The binder covered a patch on the Rieske domain of the cholesterol 7-desaturase Nvd from the silkworm, Bombyx mori. This surface combined an exposed strand, lined with valines and a threonine, with neighbouring loops and the tryptophan at the start of the domain. The binder, an 87-residue miniprotein, laid its first strand alongside the target's strand and brought its second helix against the adjacent side chains.

Target sequence: WFAVAETRELKVGSVLSIDALGQNLCVYRGEDGLARCVDAYCPHLGANLAVGGTVRGSCIECPFHKWRFNAAGTCVSLPGSDIAPKGVSIRTWCVVETDGAIWI

Starting binder: QNKRLTANMPLEDFLKDPEKIVEQLREFIKEVFRKDGEKLYKKLLEFAKKYSEKYVGKDKIKKVDKKYTLLIKSGPDYVALIITRNN

In silico complex, binder last:
């Protein structure tokens, strides 16, 4: 397990860019209060979710075409969007939060 | 002092092998909860296995020794395993 952030650094609805384990990671706190971690780069056009991404519920939303990736990393359709590609996903990480720290 | 450990992961990863997920948490649980850690690990392991076998997508709670609460929280795409020490 690798400590990537302090609990106080990651407010609800916020996103952090973290370089850890030889990768650029997107660490975010969903509106449900749970810290989550995904690979930072959107597979569509290589957008960096950790730089321009937005928290939407438990999802992280890519700034390009507003694709959302759910807590499993699966790209999901939005209301009013029919162009989300099937079979598109990003890698997700198991996240532990304890003792004021966030670990992957 | 309230102690809490939250582990969350994709639902599919949890259901595929809940024992492996909980085994990966064993050392964290032991460090956080000290002398009670091994007992909490074993109770969480049993609870997670039972939850995954009869998965219905609802939150489940189990109390341990009136001192600890084990919570399995799920949404459509994730599971969170939560251990809380009650004061």
């Amino acid at each position: 397990w690798f400590a990537v952030a302090e609990t106080r650094e990651l407010k609800v609805g916020s996103v952090l860019s973290i370089d850890a384990l030889g990768q650029n990671l997107c660490v975010y706190r969903g509106e449900d209060g749970l810290a989550r971690c995904v690979d930072a780069y959107c597979p569509h056009l290589g957008a960096n979710l950790a730089v321009g991404g937005t928290v939407r519920g438990s999802c992280i939303e890519c700034p390009f075409h507003k694709w959302r990736f759910n807590a499993a990393g699966t790209c999901v359709s939005l209301p009013g969007s029919d162009i989300a590609p099937k079979g598109v996903s990003i890698r997700t990480w198991c996240v532990v939060e304890t003792d004021g720290a966030i670990w992957i | 002092q309230n102690k809490r450990l939250t582990a969350n992961m994709p639902l599919e990863d949890f259901l595929k092998d809940p024992e492996k997920i909980v085994e990966q948490l064993r050392e964290f649980i032991k460090e956080v909860f000290r002398k009670d850690g091994e007992k909490l690990y074993k109770k969480l392991l049993e609870f997670a296995k039972k939850y995954s076998e009869k998965y219905v997508g609802k939150d489940k709670i189990k109390k341990v020794d009136k001192k600890y609460t084990l919570l399995i929280k799920s949404g459509p795409d994730y599971v969170a395993l939560i251990i809380t020490r009650n004061n």

All structures and outcomes here were computed predictions, not laboratory measurements. Each candidate was made from the parent, meaning the best design up to that point, and was compared with it. Mutations were always in the binder.

## Candidate 1: Arg4 and Asn8

Mutating Arg4 to Ala and Asn8 to Lys gave a much poorer predicted binder. In the parent, these first-strand residues had made backbone hydrogen bonds, Arg4 with target Thr98 and Asn8 with target Val95, and Asn8 had also bonded to the backbone of target Ala35. The candidate could not be placed reliably, so its contacts were unknown and neither mutation could be singled out. The starting design remained the parent.

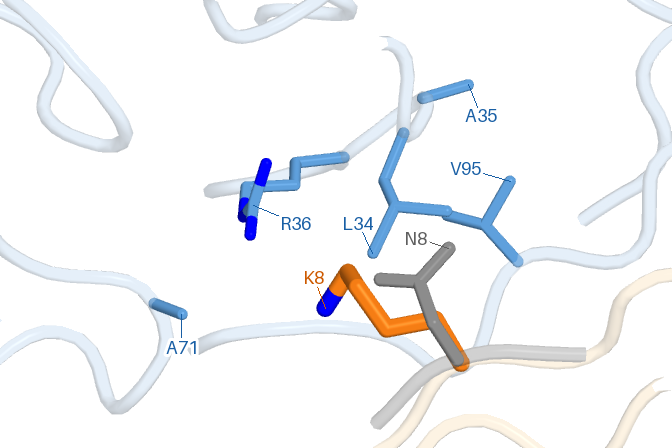
Asn8 to Lys near target Leu34, Ala35, Arg36 and Val95, with the old side chain in gray, the new one in orange and target residues in blue. These views use one predicted model apiece and draw its polar contacts as dashes; some don't hold up in repeat predictions, and the text doesn't count them.

## Candidate 2: Gln24 and Phe28

Gln24 to Asn with Phe28 to Leu, both in the second helix, was predicted to strengthen binding. Asn24 kept the backbone hydrogen bond to target Trp1. Phe28 had lain against target Trp1, Val96, Thr98 and Trp103, whereas Leu28 reached only Trp1 and Val96, and binder Tyr78 lost contact with target Ala71. The shorter side chains may have let the helix sit more comfortably, though their contributions were not separated. This candidate became the parent.

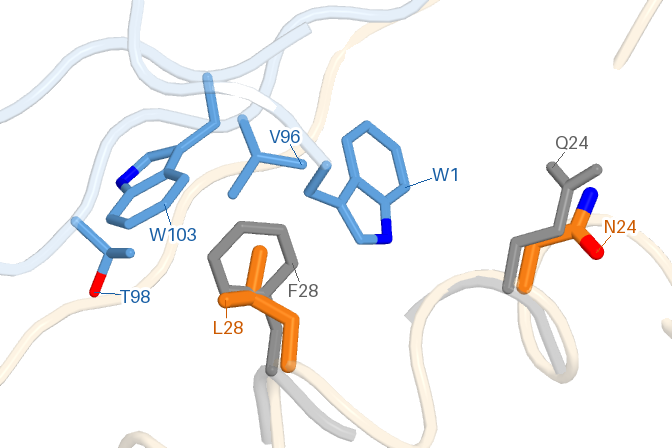
Phe28 to Leu and Gln24 to Asn beside target Trp1, Val96, Thr98 and Trp103.

## Candidate 3: Asn8

Asn8 to Thr left predicted binding essentially unchanged. Threonine retained the packing against target Leu34 and the main-chain pairing with target Val95, but gave up the hydrogen bond to target Ala35. That bond therefore seemed dispensable, at least with a small, strand-favoring replacement. The parent stayed as it was.

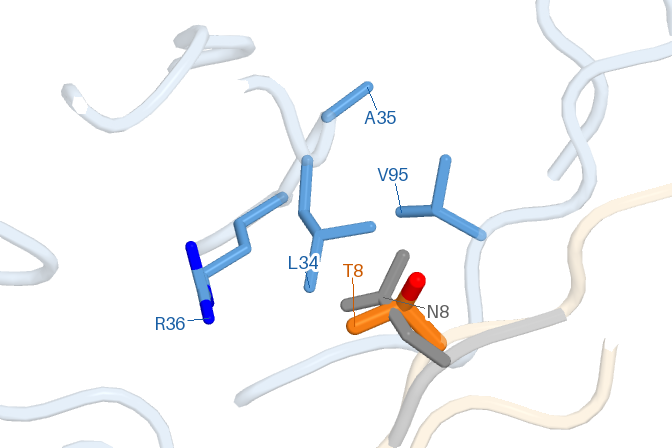
Asn8 to Thr with target Leu34, Ala35, Arg36 and Val95.

## Candidate 4: Asn8 and Met9

With Asn8 to Leu and Met9 to Tyr, the design underperformed in silico. Leu8 kept the contacts with target Leu34 and Val95, trading the Ala35 hydrogen bond for packing against target Arg36. Tyr9 rested on target Cys94, as methionine had. Since threonine had shed the same bond harmlessly, added bulk at either position was a likelier cause. Both mutations were dropped.

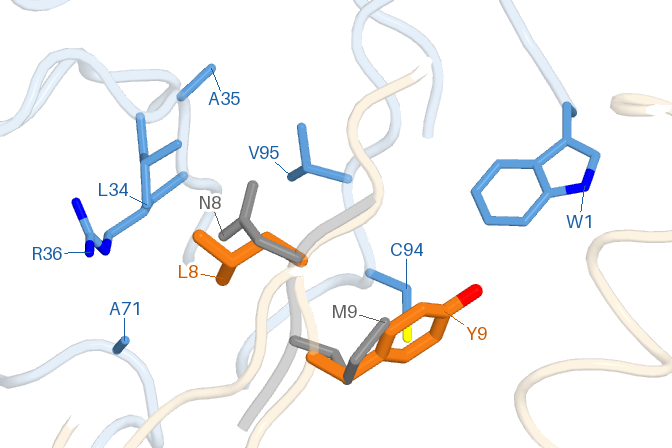
Asn8 to Leu and Met9 to Tyr near target Leu34, Arg36, Cys94 and Val95.

## Candidate 5: Asn8 and Leu28

A large predicted loss followed Asn8 to Tyr and Leu28 to Ile. Tyr8 lost the bond to target Ala35 but added contacts with target Arg36 and Ala71, including a hydrogen bond to the arginine. Ile28 extended its packing to target Thr98 and Trp103. Meanwhile, binder Tyr78 came away from target Leu34. The new ring may have crowded it out, or the β-branched isoleucine may have suited the helix poorly. The parent was retained.

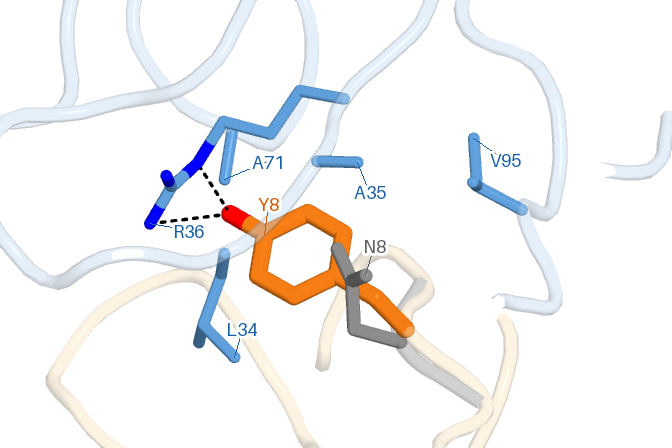
Asn8 to Tyr among target Leu34, Ala35, Arg36, Ala71 and Val95.

## Candidate 6: Pro10

Pro10 to Arg was predicted to weaken binding severely. Proline, in the first strand, had nestled against target Ala72. Arginine only grazed target Ala72 and Thr74, and the binder docked differently. A long, charged side chain apparently fitted badly against this loop, and the mutation was discarded.

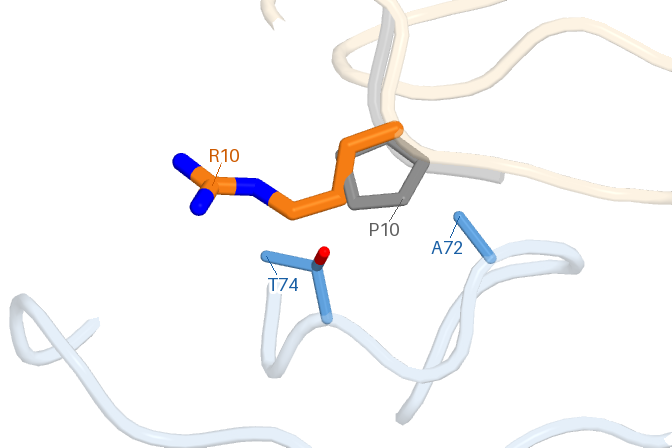
Pro10 to Arg near target Ala72 and Thr74, with the old binder laid onto the new pose.

## Candidate 7: Pro10

Pro10 to Ala produced a better predicted binder. Alanine preserved the packing on target Ala72, and binder Tyr78 regained its contact with target Ala71. Replacing proline restores a backbone NH and frees the chain to extend, which may have helped. Arginine had offered the same freedom, so small size probably mattered too. This became the new parent.

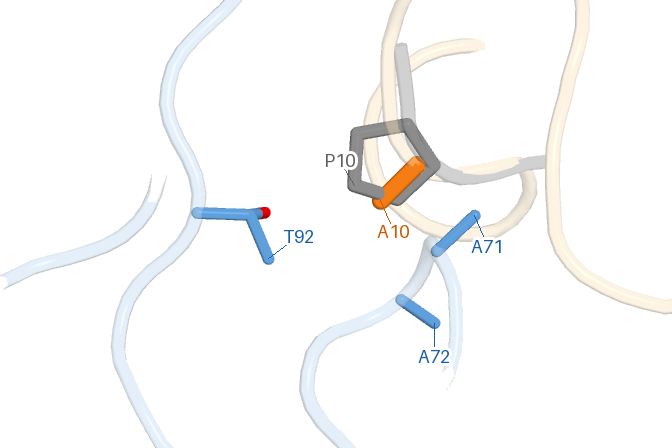
Pro10 to Ala beside target Ala71, Ala72 and Thr92.

## Candidate 8: Asn8 and Leu71

Asn8 to Thr together with Leu71 to Ser performed on a par with the parent in silico. Thr8 again lost only the bond to target Ala35, while binder position 71, in the third strand, had no persistent target contact with either side chain. Elsewhere, binder Leu28 picked up target Trp103, binder Asp77 lost its hydrogen bond to target Asn70, and binder Tyr78 left target Ala71. Neither mutation was kept.

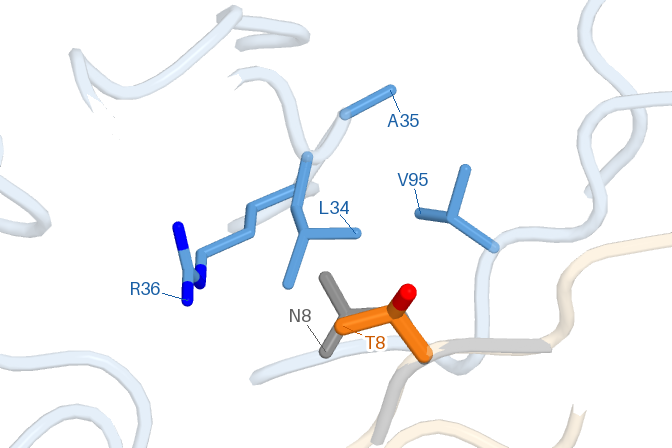
Asn8 to Thr next to target Leu34, Ala35, Arg36 and Val95.

## Candidate 9: Leu5

Leu5 to Ala was expected to hurt binding badly. Leucine had reached from the first strand onto target Val96 and Thr98, whereas alanine merely brushed target Val95 and Val96. Binder Asn8 also lost its packing on target Leu34. The leucine thus appeared to be a hydrophobic anchor that steadied the strand beyond its own position, and it was retained.

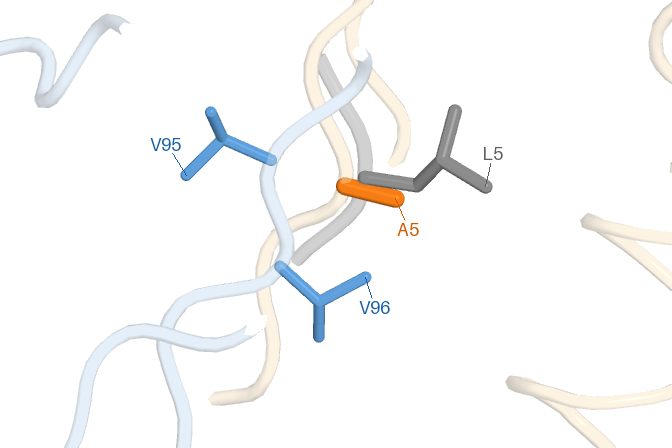
Leu5 to Ala near target Val95 and Val96, with the old binder laid onto the new pose.

## Candidate 10: Thr6

Changing Thr6 to Arg made no clear difference to predicted binding. The main-chain hydrogen bond with target Glu97 persisted, and arginine added a salt bridge to that residue. It also came close to target Arg29, so repulsion may have cancelled the attraction. The parent kept its threonine.

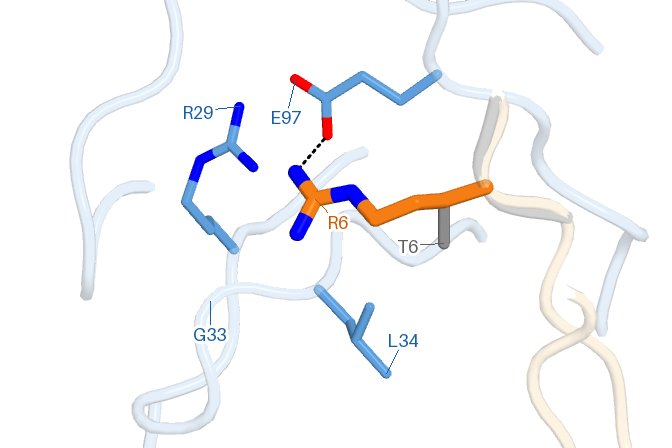
Thr6 to Arg with target Arg29, Gly33, Leu34 and Glu97.

## Candidate 11: Thr6

The Thr6 to Tyr candidate underperformed by a wide margin in silico. Tyrosine maintained the backbone pairing with target Glu97 and added no contact, leaving the loss unexplained. Because the long, flexible arginine had been tolerated, the rigid ring was a more plausible culprit than size alone. The mutation was rejected.

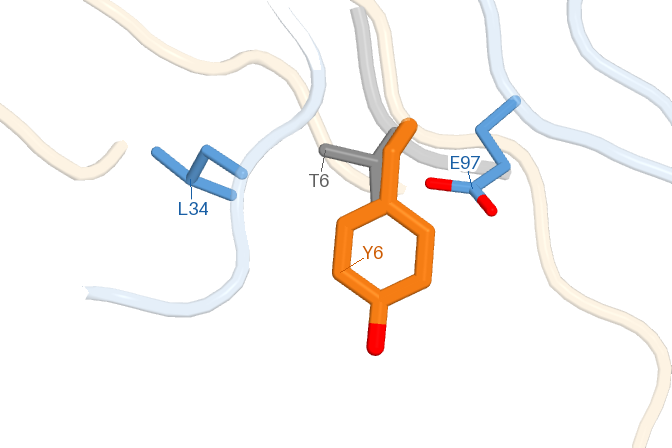
Thr6 to Tyr near target Leu34 and Glu97.

## Candidate 12: Ala7 and Leu25

Ala7 to Gly and Leu25 to Met brought a steep predicted loss. Ala7 had lightly touched target Val95 and Val96, and Leu25, in the second helix, had leaned on target Trp1. In a changed pose, Gly7 only skimmed target Cys94 and Met25 held no lasting contact. Glycine may have loosened the strand, or methionine may have fitted the tryptophan less well. Neither was carried forward.

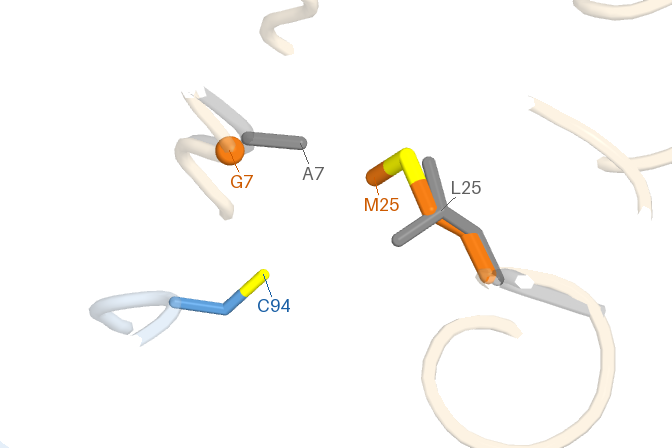
Ala7 to Gly and Leu25 to Met with target Cys94, the old binder laid onto the new pose.

## Candidate 13: Asn24 and Leu28

Combining Asn24 to Phe with Leu28 to Arg was predicted to weaken binding. Phe24 kept the backbone hydrogen bond to target Trp1. Leu28 had covered target Trp1, Val96 and Thr98 in this parent, but Arg28 lay against Thr98 and Trp103. Leaving the first two hydrophobic partners and bringing a charge near them could account for the loss, although Phe24 may have contributed. The parent stood.

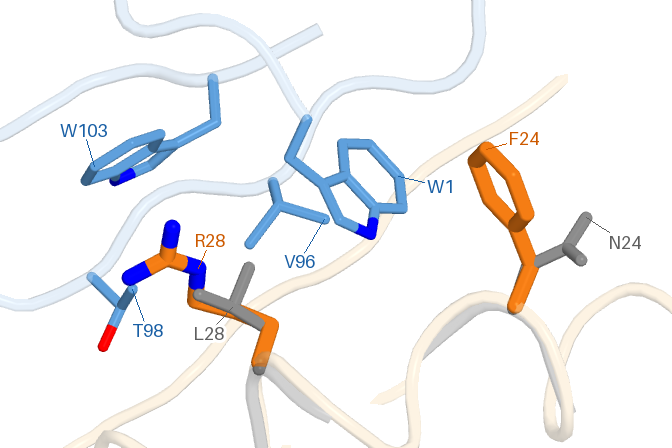
Leu28 to Arg and Asn24 to Phe beside target Trp1, Val96, Thr98 and Trp103.

## Candidate 14: Ala7 and Met9

Ala7 to Ile plus Met9 to Leu was neutral in silico. Ile7 turned a glancing contact into packing on target Val96, Leu9 stayed on target Cys94, and binder Ala80 reached target Leu34. However, binder Leu5 lost Val96, binder Asn24 lost its bond to target Trp1, and binder Val32 lost target Thr98. Isoleucine seemed to take over part of the leucine anchor's surface rather than add to it. The pair was not adopted.

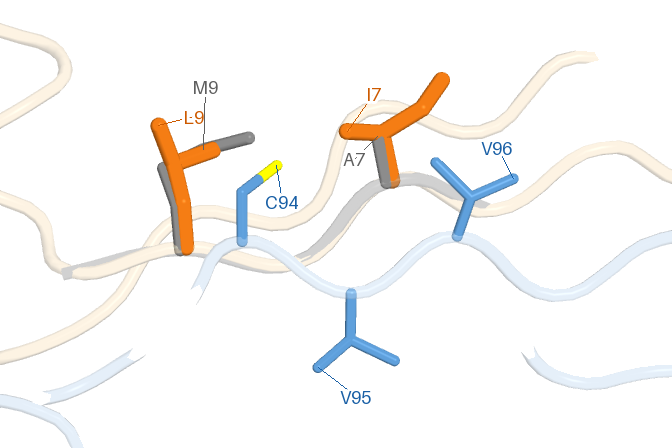
Ala7 to Ile and Met9 to Leu against target Cys94, Val95 and Val96.

## Candidate 15: Gln1 and Tyr51

Gln1 to Ser with Tyr51 to Phe outperformed the parent in silico. Neither loop position contacted the target consistently, before or after, and the only interface change was that binder Tyr78 lost target Ala71. The contacts did not explain the gain, which may have arisen within the binder's own fold. Both mutations passed into the new parent.

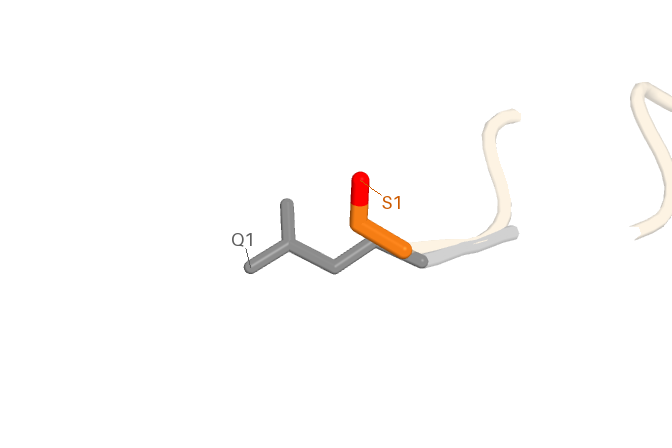
Gln1 to Ser, with no target residue close enough to be drawn.

## Candidate 16: Leu25 and Tyr78

Predicted binding fell sharply with Leu25 to Asn and Tyr78 to Glu. Leu25 had packed against target Trp1, and Tyr78, in the fourth strand, against target Leu34. The binder adopted another pose, with Asn25 just touching target Cys94 and Glu78 bonding to target Ser58 and lying against target Asn70. Two hydrophobic contacts had been removed at once, and the polar replacements apparently could not compensate. The parent was unchanged.

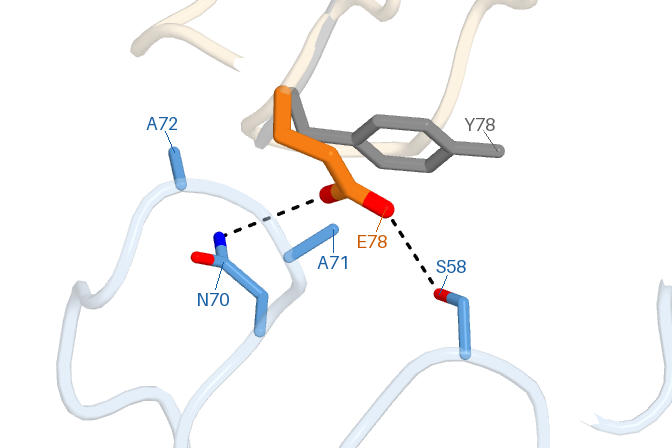
Tyr78 to Glu near target Ser58, Asn70, Ala71 and Ala72, with the old binder laid onto the new pose.

## Candidate 17: Asn8 and Lys73

Asn8 to Thr alongside Lys73 to Arg yielded neither a predicted gain nor a loss. Thr8 held target Leu34 and Val95 without the Ala35 bond. Binder Lys73, in the third strand, had made no stable contact, and arginine only brushed target Asp32 and Leu34. Binder Ala80 gained packing on Leu34, to no evident benefit, and the mutations were set aside.

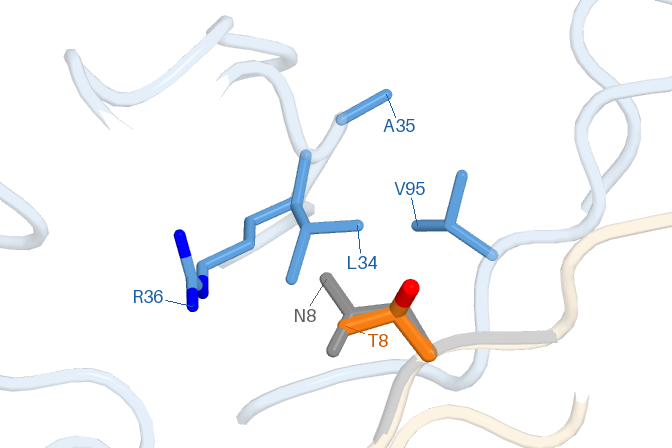
Asn8 to Thr shown with target Leu34, Ala35, Arg36 and Val95.

## Candidate 18: Asn8 and Asp59

The pairing of Asn8 to Thr and Asp59 to Ser roughly matched the parent in predicted binding. Threonine once more kept target Leu34 and Val95 while releasing Ala35. Binder position 59, in a loop, made no regular target contact in either form, consistent with the lack of effect. The parent was kept.

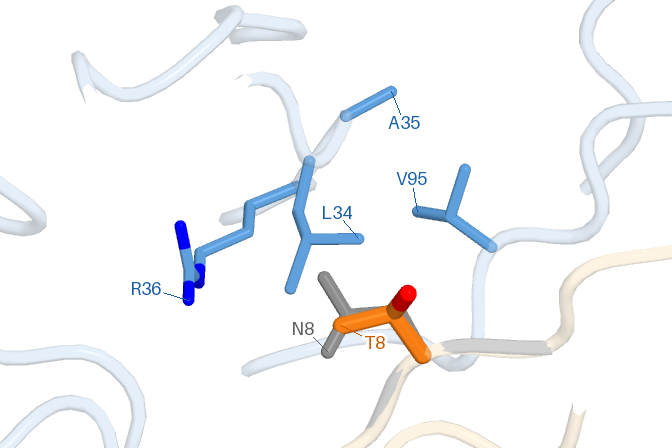
Asn8 to Thr adjacent to target Leu34, Ala35, Arg36 and Val95.

## The best design and the target's preferences

Candidate 15 was the best design overall, carrying Gln1 to Ser, Pro10 to Ala, Gln24 to Asn, Phe28 to Leu and Tyr51 to Phe. It was a far better predicted binder than the start, with a confidently modelled interface.

Final binder: SNKRLTANMALEDFLKDPEKIVENLRELIKEVFRKDGEKLYKKLLEFAKKFSEKYVGKDKIKKVDKKYTLLIKSGPDYVALIITRNN

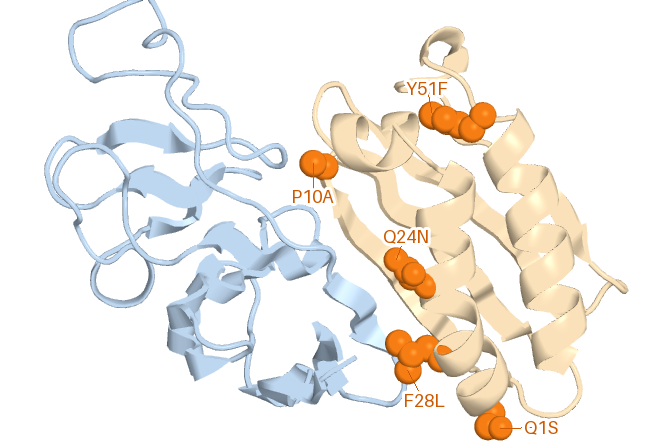
The final complex, with the target in pale blue, the binder in pale orange and side chains that differ from the start as orange spheres.

The predictions favored a binder strand held by backbone hydrogen bonds from positions 4, 6 and 8 to target Thr98, Glu97 and Val95. Along it, they favored leucine at position 5 to cover target Val96 and Thr98, and alanine at position 10 against target Ala72. Position 8 accepted asparagine or threonine, position 6 threonine or arginine, and position 9 methionine or leucine on target Cys94.

Beyond the strand, the favored design set binder Asn24, Leu25 and Leu28 around target Trp1, with Leu28 also on target Val96, and placed binder Tyr78 on target Leu34. These preferences came only from paired mutations. Binder Lys3 on target Asp99, Val32 on target Thr98 and Asp77 on target Asn70 completed the interface but were never varied.

The clearest changes to avoid were alanine at binder position 5, tyrosine at 6 and arginine at 10. Larger residues at 8, glycine at 7, replacement of Leu25 and charges at 28 or 78 were also suspect, though each was tested only with another mutation. Overall, the predictions favored an intact strand pairing and compact hydrophobic side chains over a greater number of contacts.